Scientist: An isoleucine on a helix near the target's N-terminus sits amid a cluster of our nanobody's side chains. The target is a 5-formyltetrahydrofolate cyclo-ligase from the TACK group.

Target sequence: MSVNIQKAALRKHLLEKRDATSAELREISSEKIHQNLKKISAYTNSQNIACYFPIGSEINTYDIMLDILRQNKNLLLPRITNDNLQFYIVSNLEKLEKGNFEIMEPKDSCKKAEKIDCVLIPTVGVSKSGVRLGYGKGYYDRFLSLIDAVKISLTYSKQIVKSIPNDSHDVKIDWIVTEDENVKIS

Starting nanobody: QVQLQESGGGLVQAGGSLRLSCAASGRTYGLTEIGWFRQAPGKEREFVATIVLRDDSTYYTDSVKGRFTISRDNAKNTVYLQMNSLKPDDTAVYYCAALQESGSGNEYAVPTIYWGQGTQVTVSS

The two are predicted to dock like this:
Amino acid sequence: MSVNIQKAALRKHLLEKRDATSAELREISSEKIHQNLKKISAYTNSQNIACYFPIGSEINTYDIMLDILRQNKNLLLPRITNDNLQFYIVSNLEKLEKGNFEIMEPKDSCKKAEKIDCVLIPTVGVSKSGVRLGYGKGYYDRFLSLIDAVKISLTYSKQIVKSIPNDSHDVKIDWIVTEDENVKIS
Amino acid sequence: QVQLQESGGGLVQAGGSLRLSCAASGRTYGLTEIGWFRQAPGKEREFVATIVLRDDSTYYTDSVKGRFTISRDNAKNTVYLQMNSLKPDDTAVYYCAALQESGSGNEYAVPTIYWGQGTQVTVSS
Repeated sequence: MSVNIQKAALRKHLLEKRDATSAELREISSEKIHQNLKKISAYTNSQNIACYFPIGSEINTYDIMLDILRQNKNLLLPRITNDNLQFYIVSNLEKLEKGNFEIMEPKDSCKKAEKIDCVLIPTVGVSKSGVRLGYGKGYYDRFLSLIDAVKISLTYSKQIVKSIPNDSHDVKIDWIVTEDENVKIS
Repeated sequence: QVQLQESGGGLVQAGGSLRLSCAASGRTYGLTEIGWFRQAPGKEREFVATIVLRDDSTYYTDSVKGRFTISRDNAKNTVYLQMNSLKPDDTAVYYCAALQESGSGNEYAVPTIYWGQGTQVTVSS
């Protein structure tokens, strides 16, 4: 069964829905997600945590990233190199908040991540069976297939759907965290 | 831009047949699939059928297999949905959809889906 056109239709719908989220609701939801994330022992016990720099209507991870750094844990952020995600240790977010893009595009001098315990994943849509819908380029799917880490999808509750068209190569996530609930995927 | 125009909808008795057409125009190079979705009153839009333009492979949702056939003509600008053995549950607005792939490596350059305006199909008992 071809899933490409079905995924594209669903992705467009869910992106429009996510992009309709007000800035105020985004911030309220992001804070609730941070509180719910801290209830997951697999996250709180992790030392090497891969996160993402939020864009657009994505869950705002700034306070999550700051909290990781304040706990003296390793915050890992991605760079796309040769169409693949690679994660790097990042120690300072203040330049990011000032509009400097150095943290979003780590220099060659940034240390590559050697170990990843937990990955916080930006999400367009997700099902309670553990299928995640991303932006369609497959960067996270390829990366997640290569690692053995706890995989946590961060999204709004309205981005949970009954089913997502998938093929046998899709990587299953371990947790969904929304403003309303934490869902453990079996 | 790609523009899609559906036609062929109407009122038909249960057990009857209709053929829907979707004419694609505009910047149609780079299209990879053309298909049909439908939306019944009070329900979400659902996939019906698609044809892959590279090799004419066809795919159908389970509820229409054996009754509906998607095809295209040699001109490659028109796709058809032949709907046989129609049931009242097939009543919906039918939308043509076309998928155009992006050549860009940009993470946010997702494939574009285009929609027609829809054509009503009503199946009476």

How is the site arranged?

Colleague: That isoleucine is the target's Ile5. Framework and CDR residues meet its helix, while CDR3 also reaches the target's Tyr135, Lys137 and Tyr139. Numbering is sequential along each chain, not an antibody scheme. All structures and outcomes here are computed, and none has been confirmed by experiment.

Scientist: Each variant is compared with the parent, the best design so far. What about alanine in place of Ile113, the CDR3 residue lying against the target's Ala8, Ala9 and Lys12?

Colleague: Predicted binding is sharply reduced, and the complex has no reliable pose. Alanine is probably too short to cover that stretch of helix.

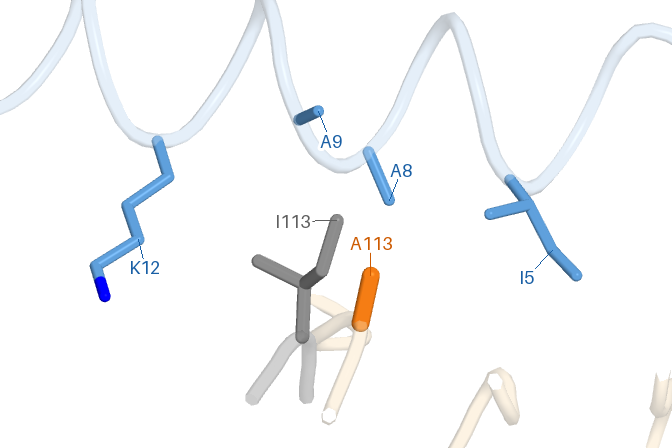
Alanine in place of Ile113 near the target's Ala8, Ala9 and Lys12, with the old side chain gray, the new one orange and target residues blue. Each close-up shows one of several predicted models, with close polar atoms joined by dashes; the description keeps to bonds found in a majority of the models.

Scientist: In CDR2, Tyr59 touches the target's Met1 and Ser2. What does leucine do there?

Colleague: Predicted binding is essentially unchanged, so the parent stays. Leucine keeps only the Met1 contact, suggesting that touching Ser2 adds little.

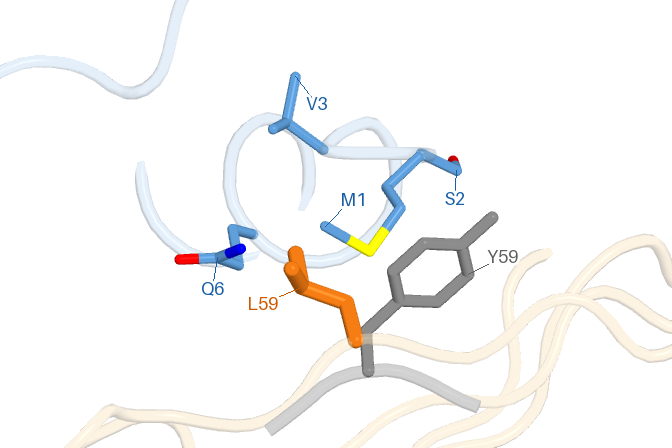
Leucine in place of Tyr59, with the target's Met1 and Ser2.

Scientist: And threonine in place of CDR3's Leu99, which rests on the target's Asn4 and Ile5?

Colleague: The modelled interface deteriorates, and the pose becomes uncertain. Shorter and more polar, threonine likely fits Ile5 less well.

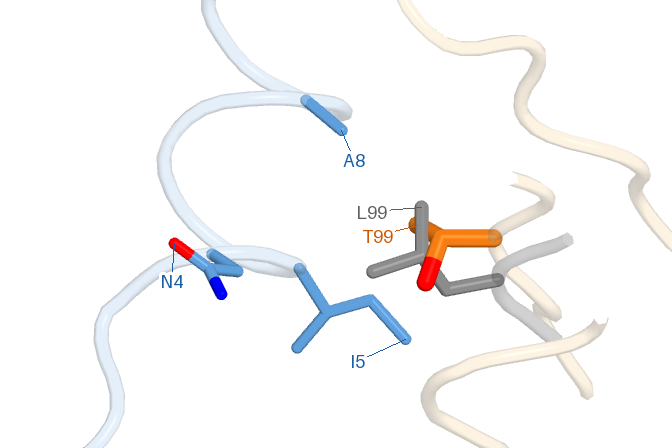
Threonine in place of Leu99, with the target's Asn4 and Ile5.

Scientist: Ala97, at the base of CDR3, just grazes the target's Ile5. Suppose it becomes lysine?

Colleague: The predicted effect is strongly negative, with no dependable placement. A long, charged side chain may find neither room nor a partner beside Ile5.

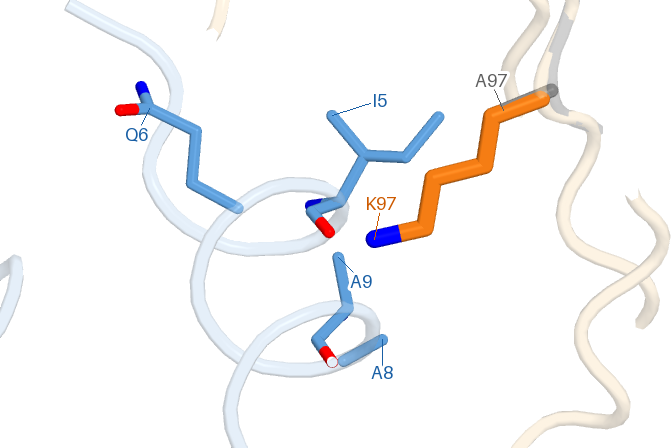
Lysine in place of Ala97, laid onto the parent's pose near the target's Ile5 and Ala9.

Scientist: How about phenylalanine in place of Tyr108, which lies against the target's Ile55 and Tyr135 from CDR3?

Colleague: Predicted binding is reduced, and the pose is unsettled. Only the hydroxyl is removed, so it seems to matter, though the parent's contacts don't show why.

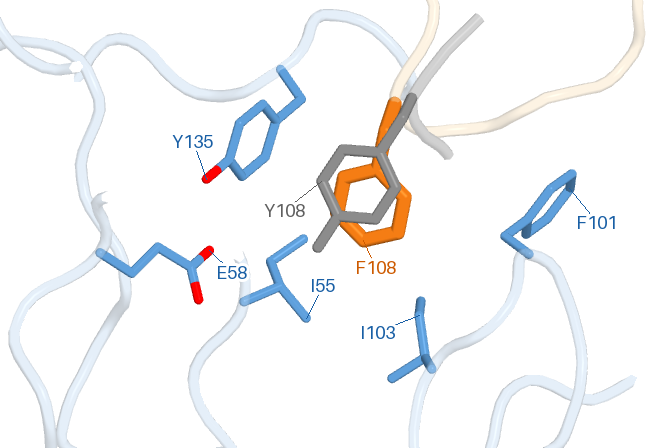
Phenylalanine in place of Tyr108, with the target's Ile55, Glu58 and Tyr135.

Scientist: Glu33 in CDR1 hydrogen-bonds to the target's Ser2 and leans on Ile5. What happens with methionine?

Colleague: The modelled interface deteriorates, leaving no trustworthy pose. Methionine could still offer nonpolar contact, so losing the carboxylate near Ser2 is a plausible cause.

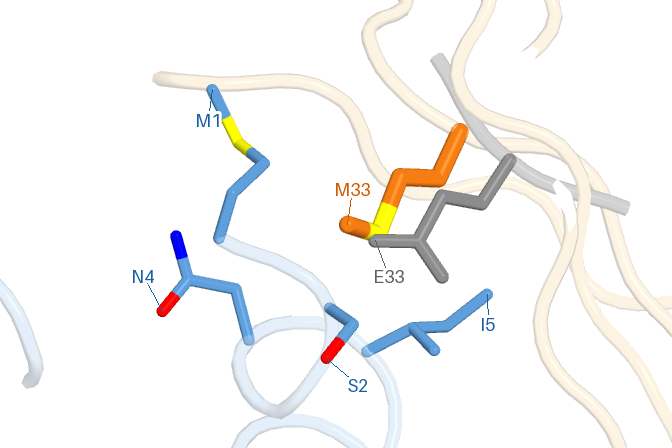
Methionine in place of Glu33, with the target's Ser2 and Ile5.

Scientist: What about glutamate in place of Ile113, over the target's Ala8, Ala9 and Lys12?

Colleague: The predicted effect is heavily negative, and the docking is uncertain. Glutamate could in principle pair with Lys12, but nonpolar cover for the alanines appears to count for more.

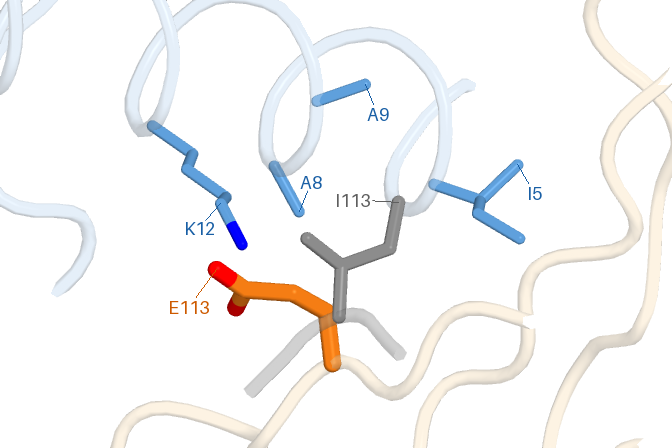
Glutamate in place of Ile113, with the target's Ala8, Ala9 and Lys12.

Scientist: Gly35 in CDR1 only brushes the target's Ile5. How does glutamate fare there?

Colleague: Predicted binding is greatly reduced, without a clear pose. Glycine probably leaves space for Ile5, which glutamate would crowd with a charged group.

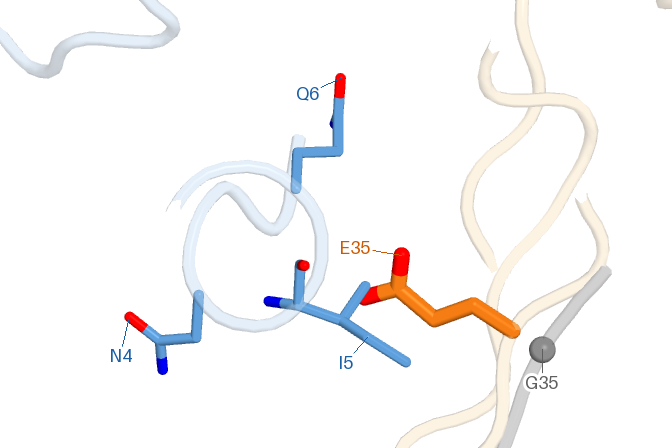
Glutamate in place of Gly35, laid onto the parent's pose near the target's Ile5.

Scientist: And phenylalanine in place of Leu99, against the target's Asn4 and Ile5?

Colleague: The modelled interface deteriorates severely, and no convincing pose emerges. Being hydrophobic is apparently not enough, as the rigid ring may be too bulky.

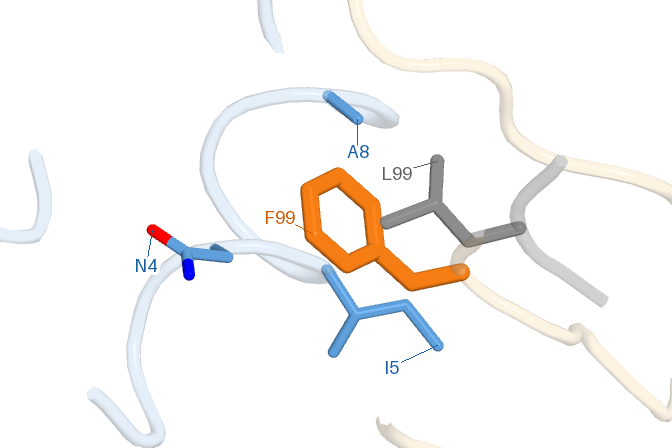
Phenylalanine in place of Leu99, with the target's Asn4 and Ile5.

Scientist: What if Leu99, with those same contacts, becomes alanine?

Colleague: The predicted effect is strongly negative, again with an uncertain pose. Alanine likely leaves a gap. Together with threonine and phenylalanine, this suggests that leucine's size and shape both matter.

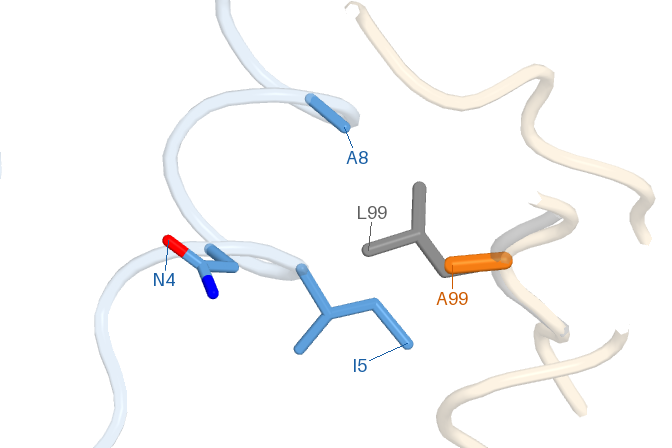
Alanine in place of Leu99, laid onto the parent's pose near the target's Asn4 and Ile5.

Scientist: Does alanine in place of Tyr108, beside the target's Ile55 and Tyr135, make a difference?

Colleague: Predicted binding is reduced, and the placement is unreliable. Since phenylalanine also falls short, the site seems to prefer the whole tyrosine, hydroxyl included.

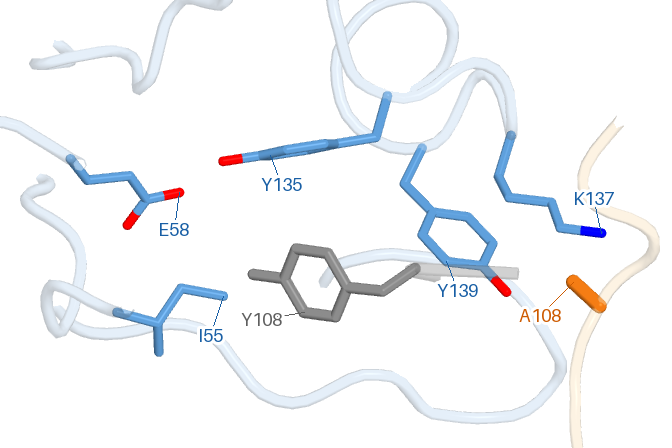
Alanine in place of Tyr108, laid onto the parent's pose near the target's Ile55 and Tyr135.

Scientist: Gly105 in CDR3 makes a backbone hydrogen bond to the target's Tyr139. What does proline do?

Colleague: The modelled interface improves, and this variant becomes the parent. Pro105 keeps that bond and adds packing against the target's Phe101. Elsewhere, the nanobody's Tyr108 now touches and hydrogen-bonds to the target's Glu58. Proline restricts the backbone, so it may hold the loop in a shape that suits the site.

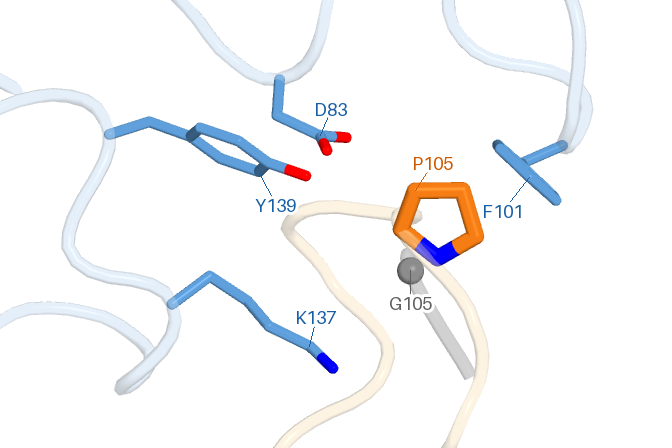
Proline in place of Gly105, with the target's Phe101 and Tyr139.

Scientist: In this parent, neighbouring Asn106 rests on the target's Phe101. What about serine there?

Colleague: Predicted binding is about the same, so asparagine stays. Serine leaves Phe101 and only skims the target's Lys137 and Tyr139, so this side chain probably contributes little.

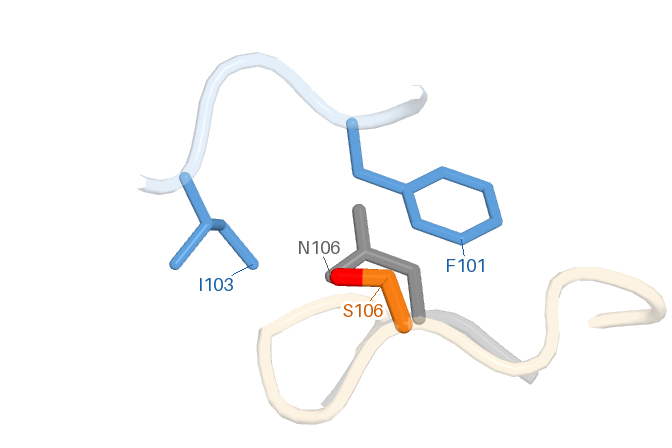
Serine in place of Asn106, with the target's Phe101 and Ile103.

Scientist: And leucine in place of Pro105, which touches the target's Phe101 and bonds through its backbone to Tyr139?

Colleague: The predicted effect is strongly negative. The backbone bond survives, but leucine lies against the target's Asp83 instead of Phe101. An acidic neighbour suits it poorly, and proline's restraint on the loop is presumably lost.

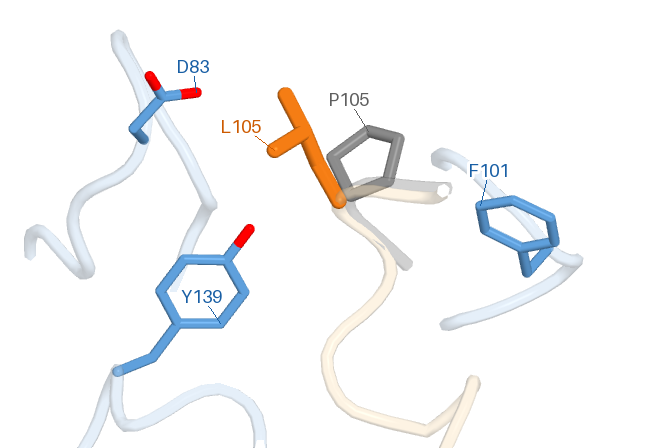
Leucine in place of Pro105, with the target's Asp83, Phe101 and Tyr139.

Scientist: What about phenylalanine in place of Tyr59, next to the target's Met1 and Ser2?

Colleague: The modelled interface holds steady, and tyrosine is retained. Phenylalanine keeps the same contacts. With leucine tolerated too, neither hydroxyl nor ring appears essential.

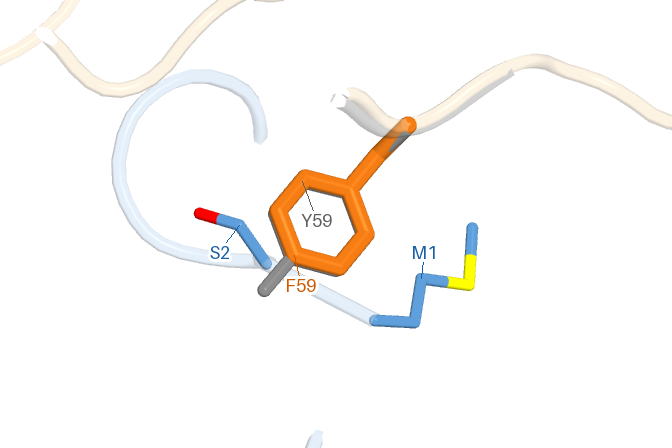
Phenylalanine in place of Tyr59, with the target's Met1 and Ser2.

Scientist: Suppose Ile113, still on the target's Ala8, Ala9 and Lys12, becomes aspartate?

Colleague: Predicted binding is drastically reduced, with no credible pose. Like alanine and glutamate, aspartate lacks the nonpolar bulk this patch seems to need.

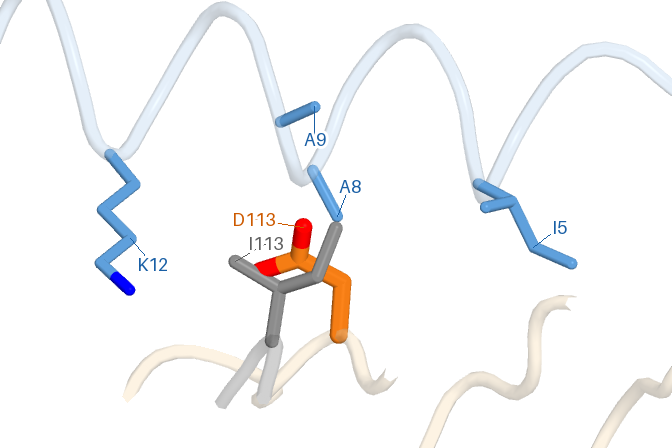
Aspartate in place of Ile113, with the target's Ala8, Ala9 and Lys12.

Scientist: Glu107 in the parent's CDR3 lies against the target's Tyr135 and Tyr139. How does methionine fare?

Colleague: Predicted binding is improved, and the mutation is carried forward. Met107 contacts the target's Tyr139 and Tyr140. A flexible, uncharged side chain probably suits these aromatic rings better than a carboxylate, which is costly to strip of water.

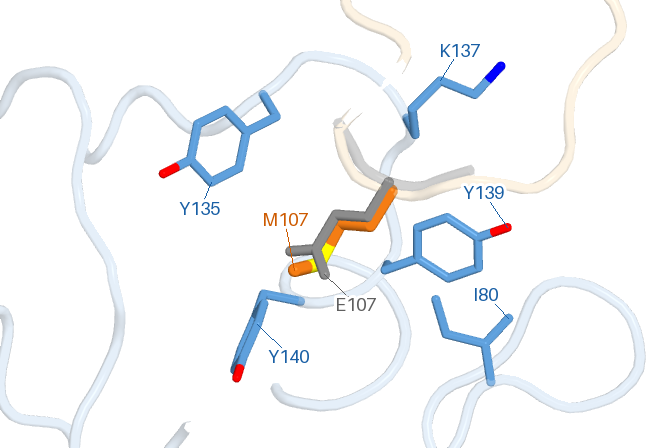
Methionine in place of Glu107, with the target's Tyr135, Tyr139 and Tyr140.

Scientist: Which design is best overall?

Colleague: The one with proline in place of Gly105 and methionine in place of Glu107. Its predicted binding is greatly improved over the start, though the modelled interface is only moderately certain.

Final nanobody: QVQLQESGGGLVQAGGSLRLSCAASGRTYGLTEIGWFRQAPGKEREFVATIVLRDDSTYYTDSVKGRFTISRDNAKNTVYLQMNSLKPDDTAVYYCAALQESGSPNMYAVPTIYWGQGTQVTVSS

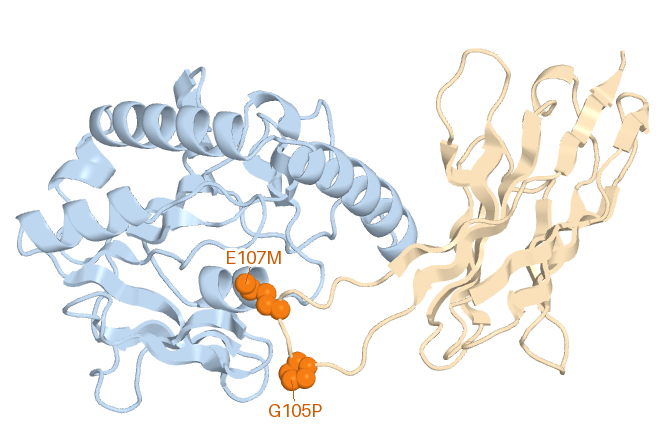
The whole final complex, with the target pale blue, the nanobody pale orange and the side chains that differ from the start as orange spheres.

Scientist: So what does this target want from a binder?

Colleague: The predictions favor a close, largely nonpolar fit around the helix bearing the target's Ile5. That means leucine at nanobody position 99, isoleucine at 113, and small residues at 35 and 97. Glutamate is preferred to methionine at 33, although its bond to the target's Ser2 is absent from the final model. Framework residues Phe37, Phe47 and Trp115 also touch this helix, but no variant tests them.

Further along the site, they favor proline at nanobody position 105, methionine at 107 against the target's Tyr139 and Tyr140, and tyrosine at 108 reaching the target's Glu58. Positions 59 and 106 tolerate the changes tried.

They argue against long, charged side chains at 35 and 97, alanine or acidic residues at 113, smaller or bulkier replacements at 99, leucine at 105, and stripping the hydroxyl or ring from 108.